Mutations in a helical minibinder designed against a cyanobacterial anti-sigma factor antagonist

The surface covered by the binder consisted of two helical stretches of the target, an anti-sigma factor antagonist from Cyanophyceae, and the loops adjoining them. It mixed exposed hydrophobic side chains with polar groups, and the 85-residue minibinder lay against it with its first two helices.

Target sequence: MELLILTPATQESYGQPPTTITLPMTRLDSTQVTGFKQQYEAQVAGQACHLGIDLSRVEFLDSAGLGALVACHKHVRALGGQMGLIAPRNVILRLLQMTSLDKVLMVYASSEDFANNVGT

Starting binder sequence: SDEEEDEKKLKEMAEAWKKQLKELIEKVIDAAEKGEDDEDIIDEIEELMFALPIAAKLAKKLGVNDPDIREVIKLAQKVLKKLLN

The predicted pose of the binder on its target:
């Protein structure tokens, strides 16, 4: 089947390259989640894209922060993309593993790793 | 050691999770008492349903036998039953 049969909405969503948001804070908590939500919503802008969230500077993640990451995951998937967590520090990775969220929120070693491997 | 530092940070995160759950429960109760029936209250309920089992698992894995965490979980379950009634 030829790709020209794809619907216009699918074509509009398909063209976005993988992109990465680097979180500037050391604590993703209730004081930071509104800004984070505004940033990722603006980045995806209602279009399908693979979105990487770089956690390399994050040392602390409370339930509001984790909930915001899951909400981002749901939002991106509803638009047809996939979200990834990039370079979490060991303590954050252990948190994800202890809560089994590493099986839902895919972890990548770098933005290059994410860009090369998301969707595969 | 790095392992001891990580465990200390994880316990600090578990305490923060307890505090955040308590605040989320208070928001849901307040909205329910005001008779708010919009999408914001539904989103708060969903966040509570998501966070509760995670906080319980984290507390168990860290060996935290904290009555406050148990009480927050109990209150959250009571609130959810009332709102899903």
């Amino acid at each position: 089947m030829e790709l020209l049969i794809l619907t216009p909405a699918t074509q509009e969503s398909y063209g976005q390259p993988p992109t990465t948001i680097t979180l500037p804070m050391t604590r993703l908590d209730s004081t930071q989640v509104t800004g984070f939500k505004q940033q990722y919503e603006a980045q995806v802008a209602g279009q399908a894209c693979h979105l990487g969230i770089d956690l390399s500077r994050v040392e602390f993640l409370d339930s509001a922060g984790l909930g915001a990451l899951v909400a981002c995951h749901k939002h991106v998937r509803a638009l047809g993309g996939q979200m990834g967590l990039i370079a979490p520090r060991n303590v954050i990775l252990r948190l994800l593993q202890m809560t089994s969220l590493d099986k839902v929120l895919m972890v990548y070693a770098s933005s290059e790793d994410f860009a090369n491997n998301v969707g595969t | 050691s790095d392992e001891e530092e990580d465990e200390k940070k994880l316990k600090e995160m578990a305490e923060a999770w307890k505090k955040q759950l308590k605040e989320l429960i208070e928001k849901v109760i307040d909205a329910a008492e005001k008779g708010e029936d919009d999408e914001d209250i539904i989103d708060e309920i969903e966040e509570l349903m998501f966070a509760l089992p995670i906080a319980a698992k984290l507390a168990k894995k860290l060996g935290v036998n904290d009555p406050d965490i148990r009480e927050v979980i109990k209150l959250a379950q009571k609130v959810l039953k009332k709102l899903l009634n």

All structures and changes in binding described here came from computation, and none was checked by experiment. Each variant was made from, and compared with, the best design up to that point, called the template.

The K61N variant was expected to be a stronger binder than the starting design. Lys61, on binder helix 2, had only rested against target Met98. Asn61 kept that contact and added a hydrogen bond to the Met98 backbone, which a short amide may be well placed to reach. Farther away, binder Lys9 gained a salt bridge to target Glu59, and binder Gln20 a hydrogen bond to the target Ser63 backbone. This variant became the template.

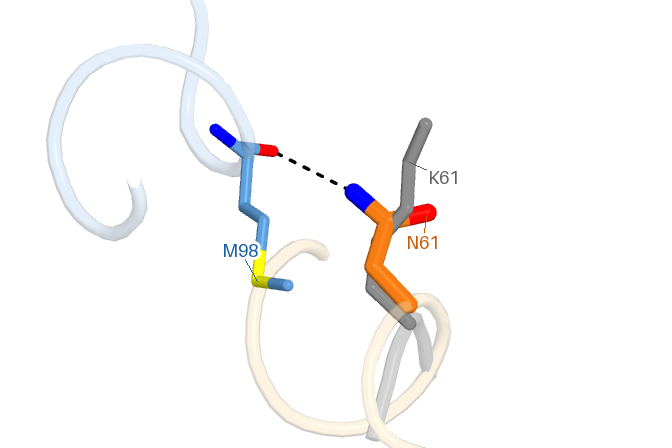
K61N beside target Met98, with the old side chain in gray, the new one in orange and the target in blue. The close-ups each come from a single predicted structure, whose polar contacts are dashed; the discussion ignores those that don't recur across predictions.

With E12Y, no appreciable change in binding was expected. Glu12 on helix 1 lay against target Phe60, and tyrosine did the same, so an aromatic ring apparently offered little extra there. The template was retained.

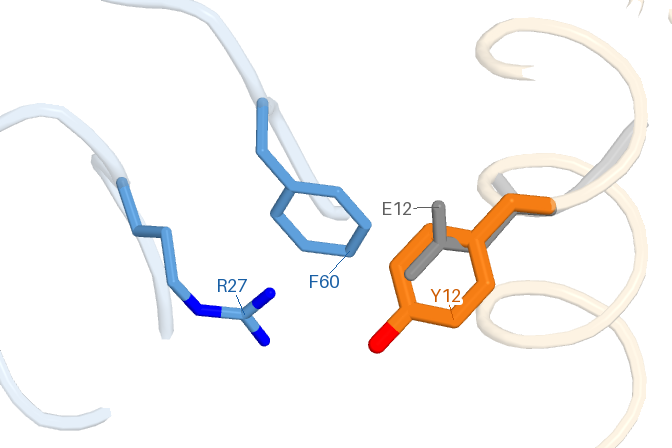
E12Y with target Arg27 and Phe60.

L10Y/W17Q was expected to be a much weaker binder and was set aside. In helix 1 of the template, Leu10 nestled among target Val91, Arg94, Leu95 and Met98. Trp17 hydrogen-bonded to the backbone of target Leu61 and covered Asp62, Ser63 and Leu66. The variant could not be placed reliably on the target, and the effects of the two mutations could not be separated.

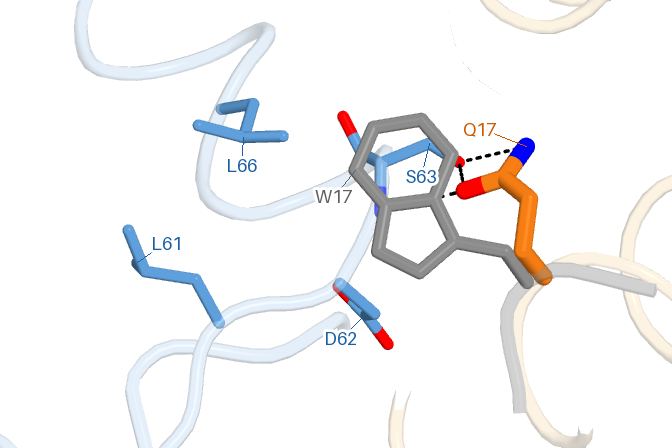
W17Q with target Leu61, Asp62, Ser63 and Leu66.

For D6Y/L58H, the expectation was a far weaker binder, with no dependable model of the complex. Binder Asp6 had hydrogen-bonded to target Asn90 and touched Val91, while binder Leu58 had lain on target Leu95 and Met98. Either losing the carboxylate or putting a polar ring on that hydrophobic patch could have been responsible. Neither mutation was kept.

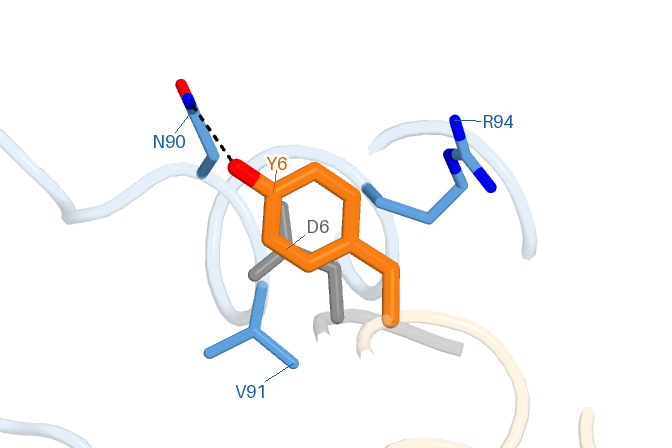
D6Y with target Asn90, Val91 and Arg94.

F50N/L62R was expected to be a much weaker binder than the template, which stayed in place. Both mutations removed hydrophobic side chains from helix 2, where Phe50 had covered target Leu66, Gly67 and Val70, and Leu62 had met target Met98. Polar replacements would plausibly suit these surfaces poorly, although the binding mode was too uncertain to show new contacts.

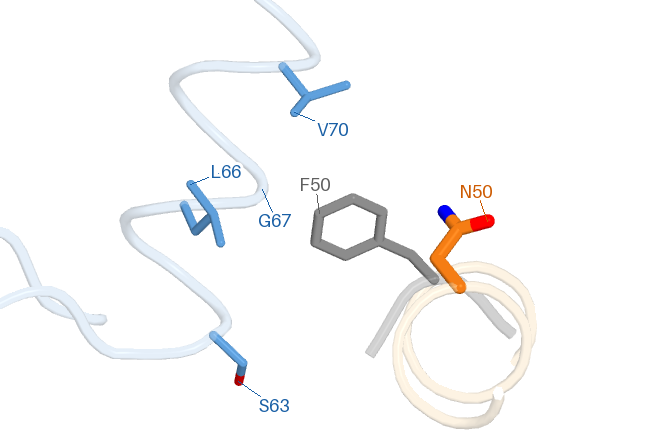
F50N with target Ser63, Leu66, Gly67 and Val70, the variant superposed on the template's pose.

A51G/L62K gave a design expected to be a weaker binder, and it was dropped. Binder Ala51 had just grazed target Ser63, and neither Gly51 nor Lys62 held a consistent contact. Target Met98 thus lost both its leucine partner and its hydrogen bond with binder Asn61. Glycine may also have loosened the helix, so the cost could not be assigned to one mutation.

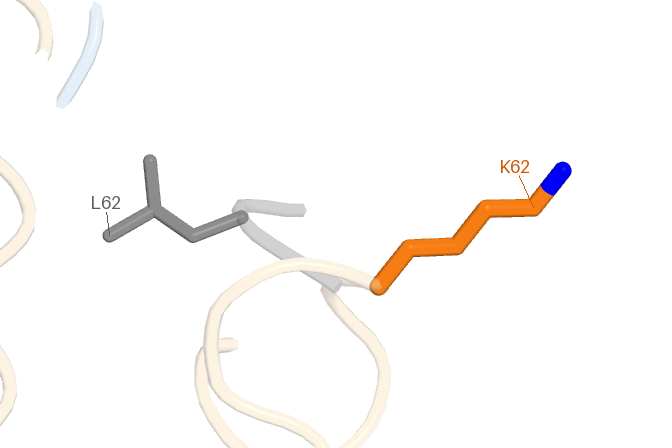
L62K, with the template superposed on the new pose and no target residue near enough to be drawn.

The triple mutant E12A/M13Y/W17F was expected to be a far weaker binder and was not pursued. It altered much of the helix 1 face at once, including Glu12 beside target Phe60 and Met13 against target Phe60, Leu61 and Ile92. Phenylalanine at binder position 17 also lacked the ring NH with which tryptophan could bond to the target backbone. No convincing complex emerged to show which change mattered.

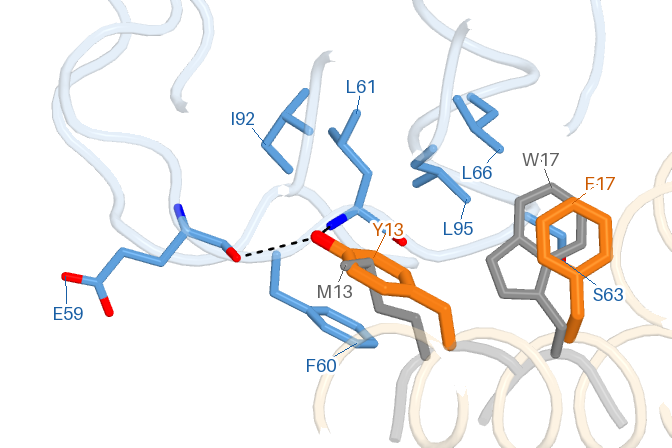
M13Y and W17F with target Glu59, Phe60, Leu61, Ser63, Leu66, Ile92 and Leu95.

On its own, M13Y was expected to make a weaker binder. Tyr13 reached target Phe60, Val91, Ile92 and Leu95 and hydrogen-bonded to the Leu61 backbone, and binder Glu47 picked up target Ser63 and Ala64. However, binder Asp6, Lys9 and Leu10 lost their respective contacts with target Val91, Glu59 and Leu95. The rigid ring may have shifted helix 1 where flexible methionine had fitted in, and Met13 was retained.

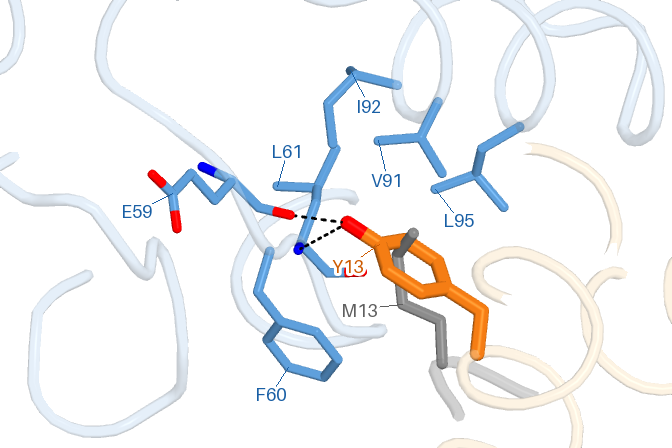
M13Y with target Glu59, Phe60, Leu61, Val91, Ile92 and Leu95.

K9T/W17S was expected to be a much stronger binder. Thr9 stayed on target Val91 but gave up the salt bridge to Glu59. Ser17 exchanged the broad contacts of tryptophan for a hydrogen bond to the target Ser63 backbone. Binder Met13 moved from target Ile92 to Leu95, Gln20 moved from target Asp62 to Ala64, and Ile54 gained target Ser63, while binder Lys57 lost its bond to target Ser100. A small side chain at position 17 may have let the helices settle better, though neither mutation was tested alone. Both entered the template.

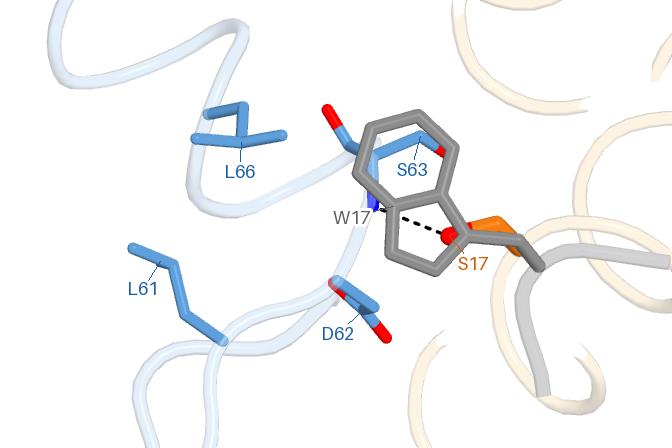
W17S with target Leu61, Asp62, Ser63 and Leu66.

A56I was expected to be neither a stronger nor a weaker binder. This helix 2 position made no sustained contact with the target as alanine or as isoleucine. Nearby binder Ile54 lost contact with target Leu66 at no evident cost, and the template was unchanged.

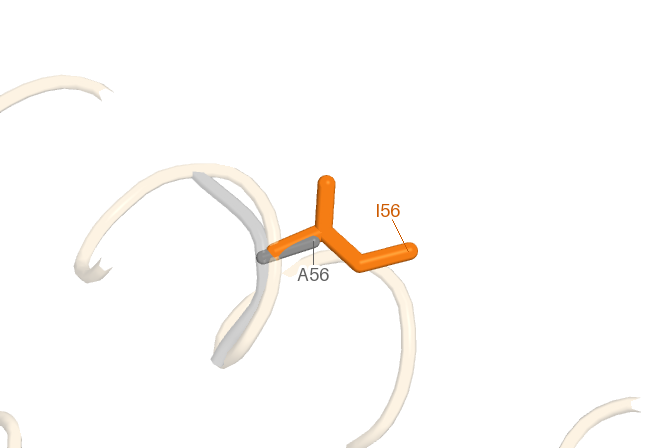
A56I, with no target residue close enough to be drawn.

A weaker binder was expected from L10I/F50N, which was not carried forward. Ile10 kept target Val91, Arg94 and Met98 but no longer reached Leu95. Asn50 stayed on target Gly67 and hydrogen-bonded to Lys74, but left Leu66 and Val70. Binder Lys57 also lost a hydrogen bond to the target Thr99 backbone. The new polar contact apparently did not repay these losses.

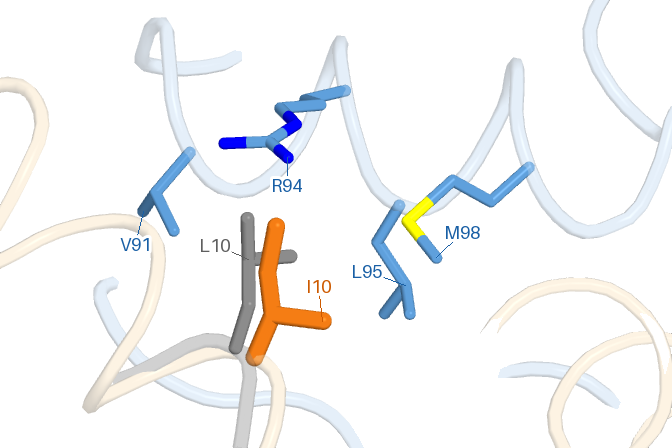
L10I with target Val91, Arg94, Leu95 and Met98.

The single mutation I54H was expected to yield a far weaker binder. On helix 2, Ile54 had sat against target Ser63, Leu66 and Thr99, whereas histidine touched Thr99 and Leu101. Its neighbours Lys57 and Leu58 lost, respectively, their hydrogen bond and their packing with target Thr99. The site probably called for a compact aliphatic group rather than a larger polar ring, and the mutation was discarded.

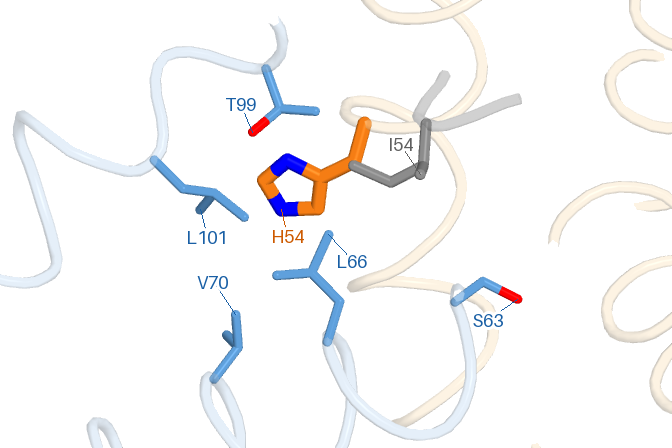
I54H with target Ser63, Leu66, Val70, Thr99 and Leu101.

Q20N was expected to be a stronger binder. Gln20 on helix 1 had hydrogen-bonded to target Ser63 and the Ala64 backbone, and had leaned on Ala64. Shorter by one methylene, asparagine bonded to target Asp62 and Ser63 instead. The shorter amide may have matched this polar site, where a loop runs into a helix, with less flexibility to lose. The variant was adopted as the template.

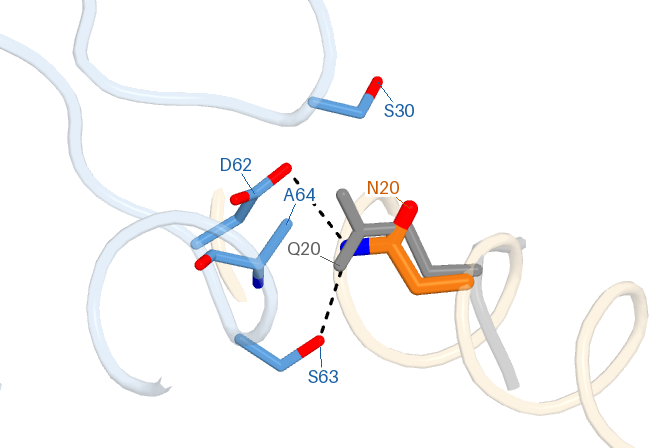
Q20N with target Ser30, Asp62, Ser63 and Ala64.

With A51I, the design was expected to be a weaker binder. Isoleucine made full contact with target Ser63, which alanine had only brushed. However, binder Ile54 lost target Ser63 and Thr99, and binder Lys57 lost its bond to the Thr99 backbone. The added bulk may have propped helix 2 away from the surface, and Ala51 was kept.

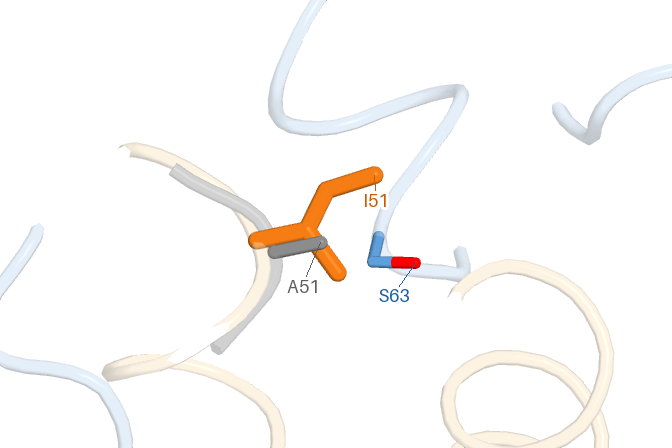
A51I beside target Ser63.

K57H was expected to be a much weaker binder and was not adopted. Histidine still touched target Thr99, but hydrogen-bonded to the backbone of Met98 rather than that of Thr99. Binder Leu58 lost target Met98, while binder Glu12 gained target Phe60. The reach and positive charge of lysine probably suited the backbone carbonyls at the end of this target helix better.

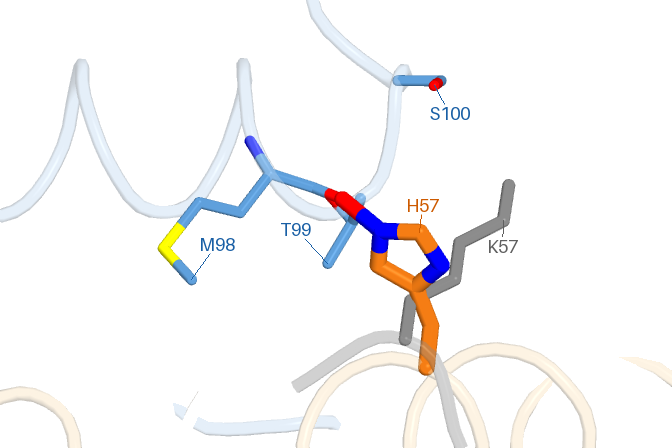
K57H with target Met98, Thr99 and Ser100.

For A51I/Q77K, a far weaker binder was expected, so the template stood. Ile51 again pressed on target Ser63, and binder Ile54 again lost target Thr99. Position 77, on binder helix 3, had no lasting target contact with either side chain. The predicted loss exceeded that for A51I alone, which pointed to Q77K, but the contacts did not explain why.

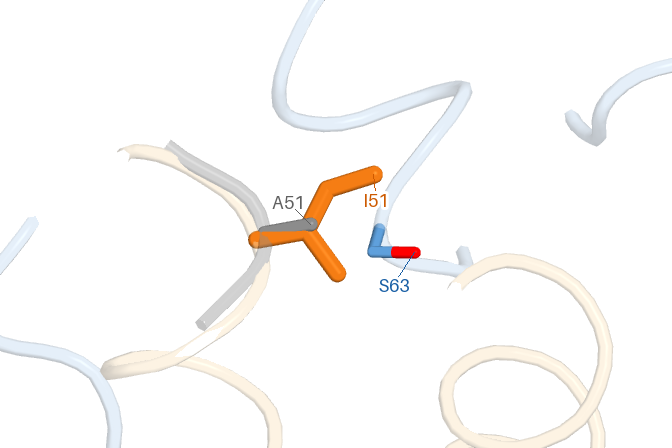
A51I, from the A51I/Q77K variant, beside target Ser63.

L62D was expected to be a weaker binder than the template and was left out. Aspartate hardly reached target Met98, on which leucine had rested, and binder Leu58 and Ile54 lost target Met98 and Leu66, respectively. Together with the variants carrying arginine or lysine here, this suggested that hydrophobic character mattered more than the sign of the charge.

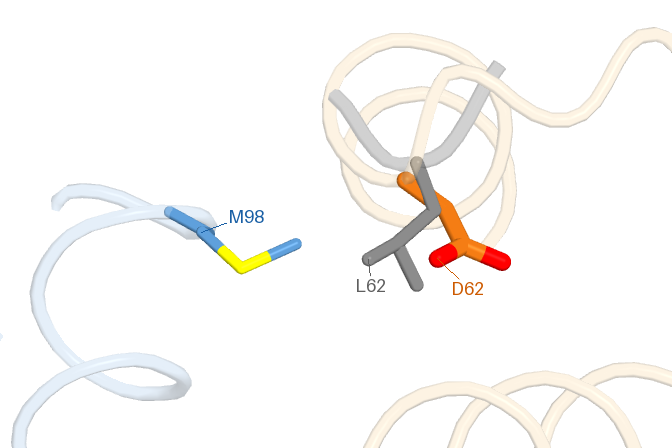
L62D beside target Met98.

T9R/L10W/M13I was expected to be a much weaker binder, and its position on the target was unresolved. In the template, Thr9 touched target Val91, Leu10 met Val91, Arg94, Leu95 and Met98, and Met13 lay on Phe60, Leu61 and Leu95. Two larger side chains and a β-branched one may have spoiled this close fit, but no single mutation could be blamed. None was kept.

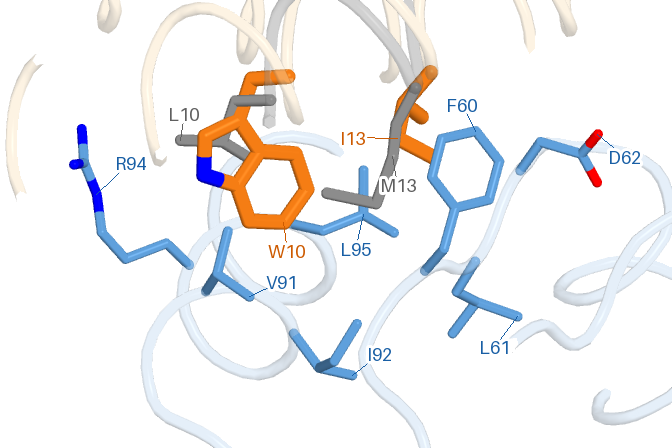
M13I and L10W with target Phe60, Leu61, Asp62, Val91, Ile92, Arg94 and Leu95, the variant superposed on the template's pose.

K19Q/P53N/I54V was expected to be a stronger binder and became the template. Binder positions 19 and 53 had no persistent target contact before or after. Val54 kept target Ser63 and Leu66 but let go of Thr99. The smaller aliphatic group may have fitted more easily, or removing proline may have altered helix 2 favorably. The contacts alone did not account for the predicted gain.

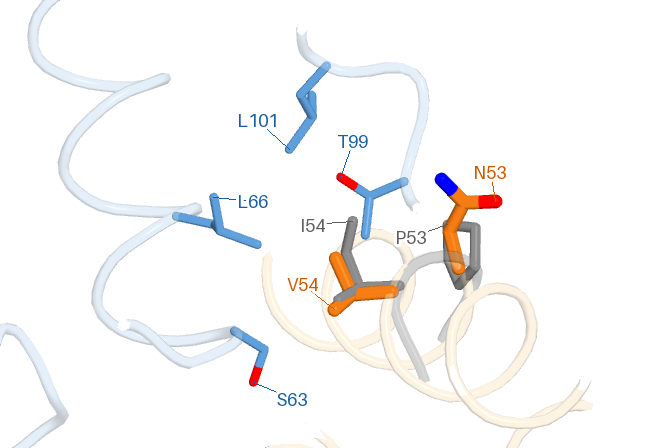
I54V and P53N with target Ser63, Leu66, Thr99 and Leu101.

The best design overall was therefore K9T/W17S/K19Q/Q20N/P53N/I54V/K61N. It was expected to be a far stronger binder than the starting design, and its interface was modelled with confidence.

Final binder sequence: SDEEEDEKTLKEMAEASKQNLKELIEKVIDAAEKGEDDEDIIDEIEELMFALNVAAKLAKNLGVNDPDIREVIKLAQKVLKKLLN

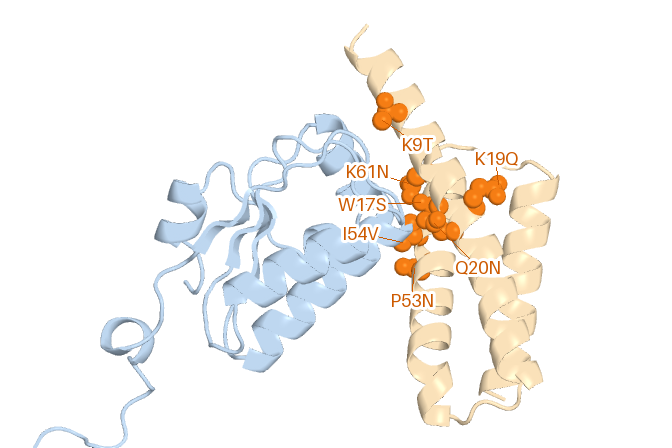
The final complex, with the target in pale blue, the binder in pale orange and side chains that differ from the start as orange spheres.

Taken together, the predictions favored hydrophobic side chains of closely matched size over the target's nonpolar surface. Binder Leu10 and Met13 covered the stretch from target Phe60 to Val91 and Leu95, while binder Leu58 and Leu62 met target Met98. Binder Phe50 lay over target Leu66, Gly67, Val70 and Leu101, with a compact aliphatic residue beside it at position 54. The evidence for Leu10, Phe50 and Leu58 came from their contacts and from combined mutations only.

Around target Asp62 and Ser63, the predictions favored small side chains, with binder Ser17 and Asn20 supplying hydrogen bonds and Ala51 leaving room. Binder Lys57 and Asn61 bonded to the backbone of target Thr99 and Met98. At the start of helix 1, Asp6, Glu7 and Thr9 met target Asn90, Arg94 and Val91, respectively. The predictions disfavored tyrosine at binder position 13, isoleucine at 51, histidine at 54 or 57 and charge at 62, and a new contact was often a poor trade when neighbouring residues lost theirs.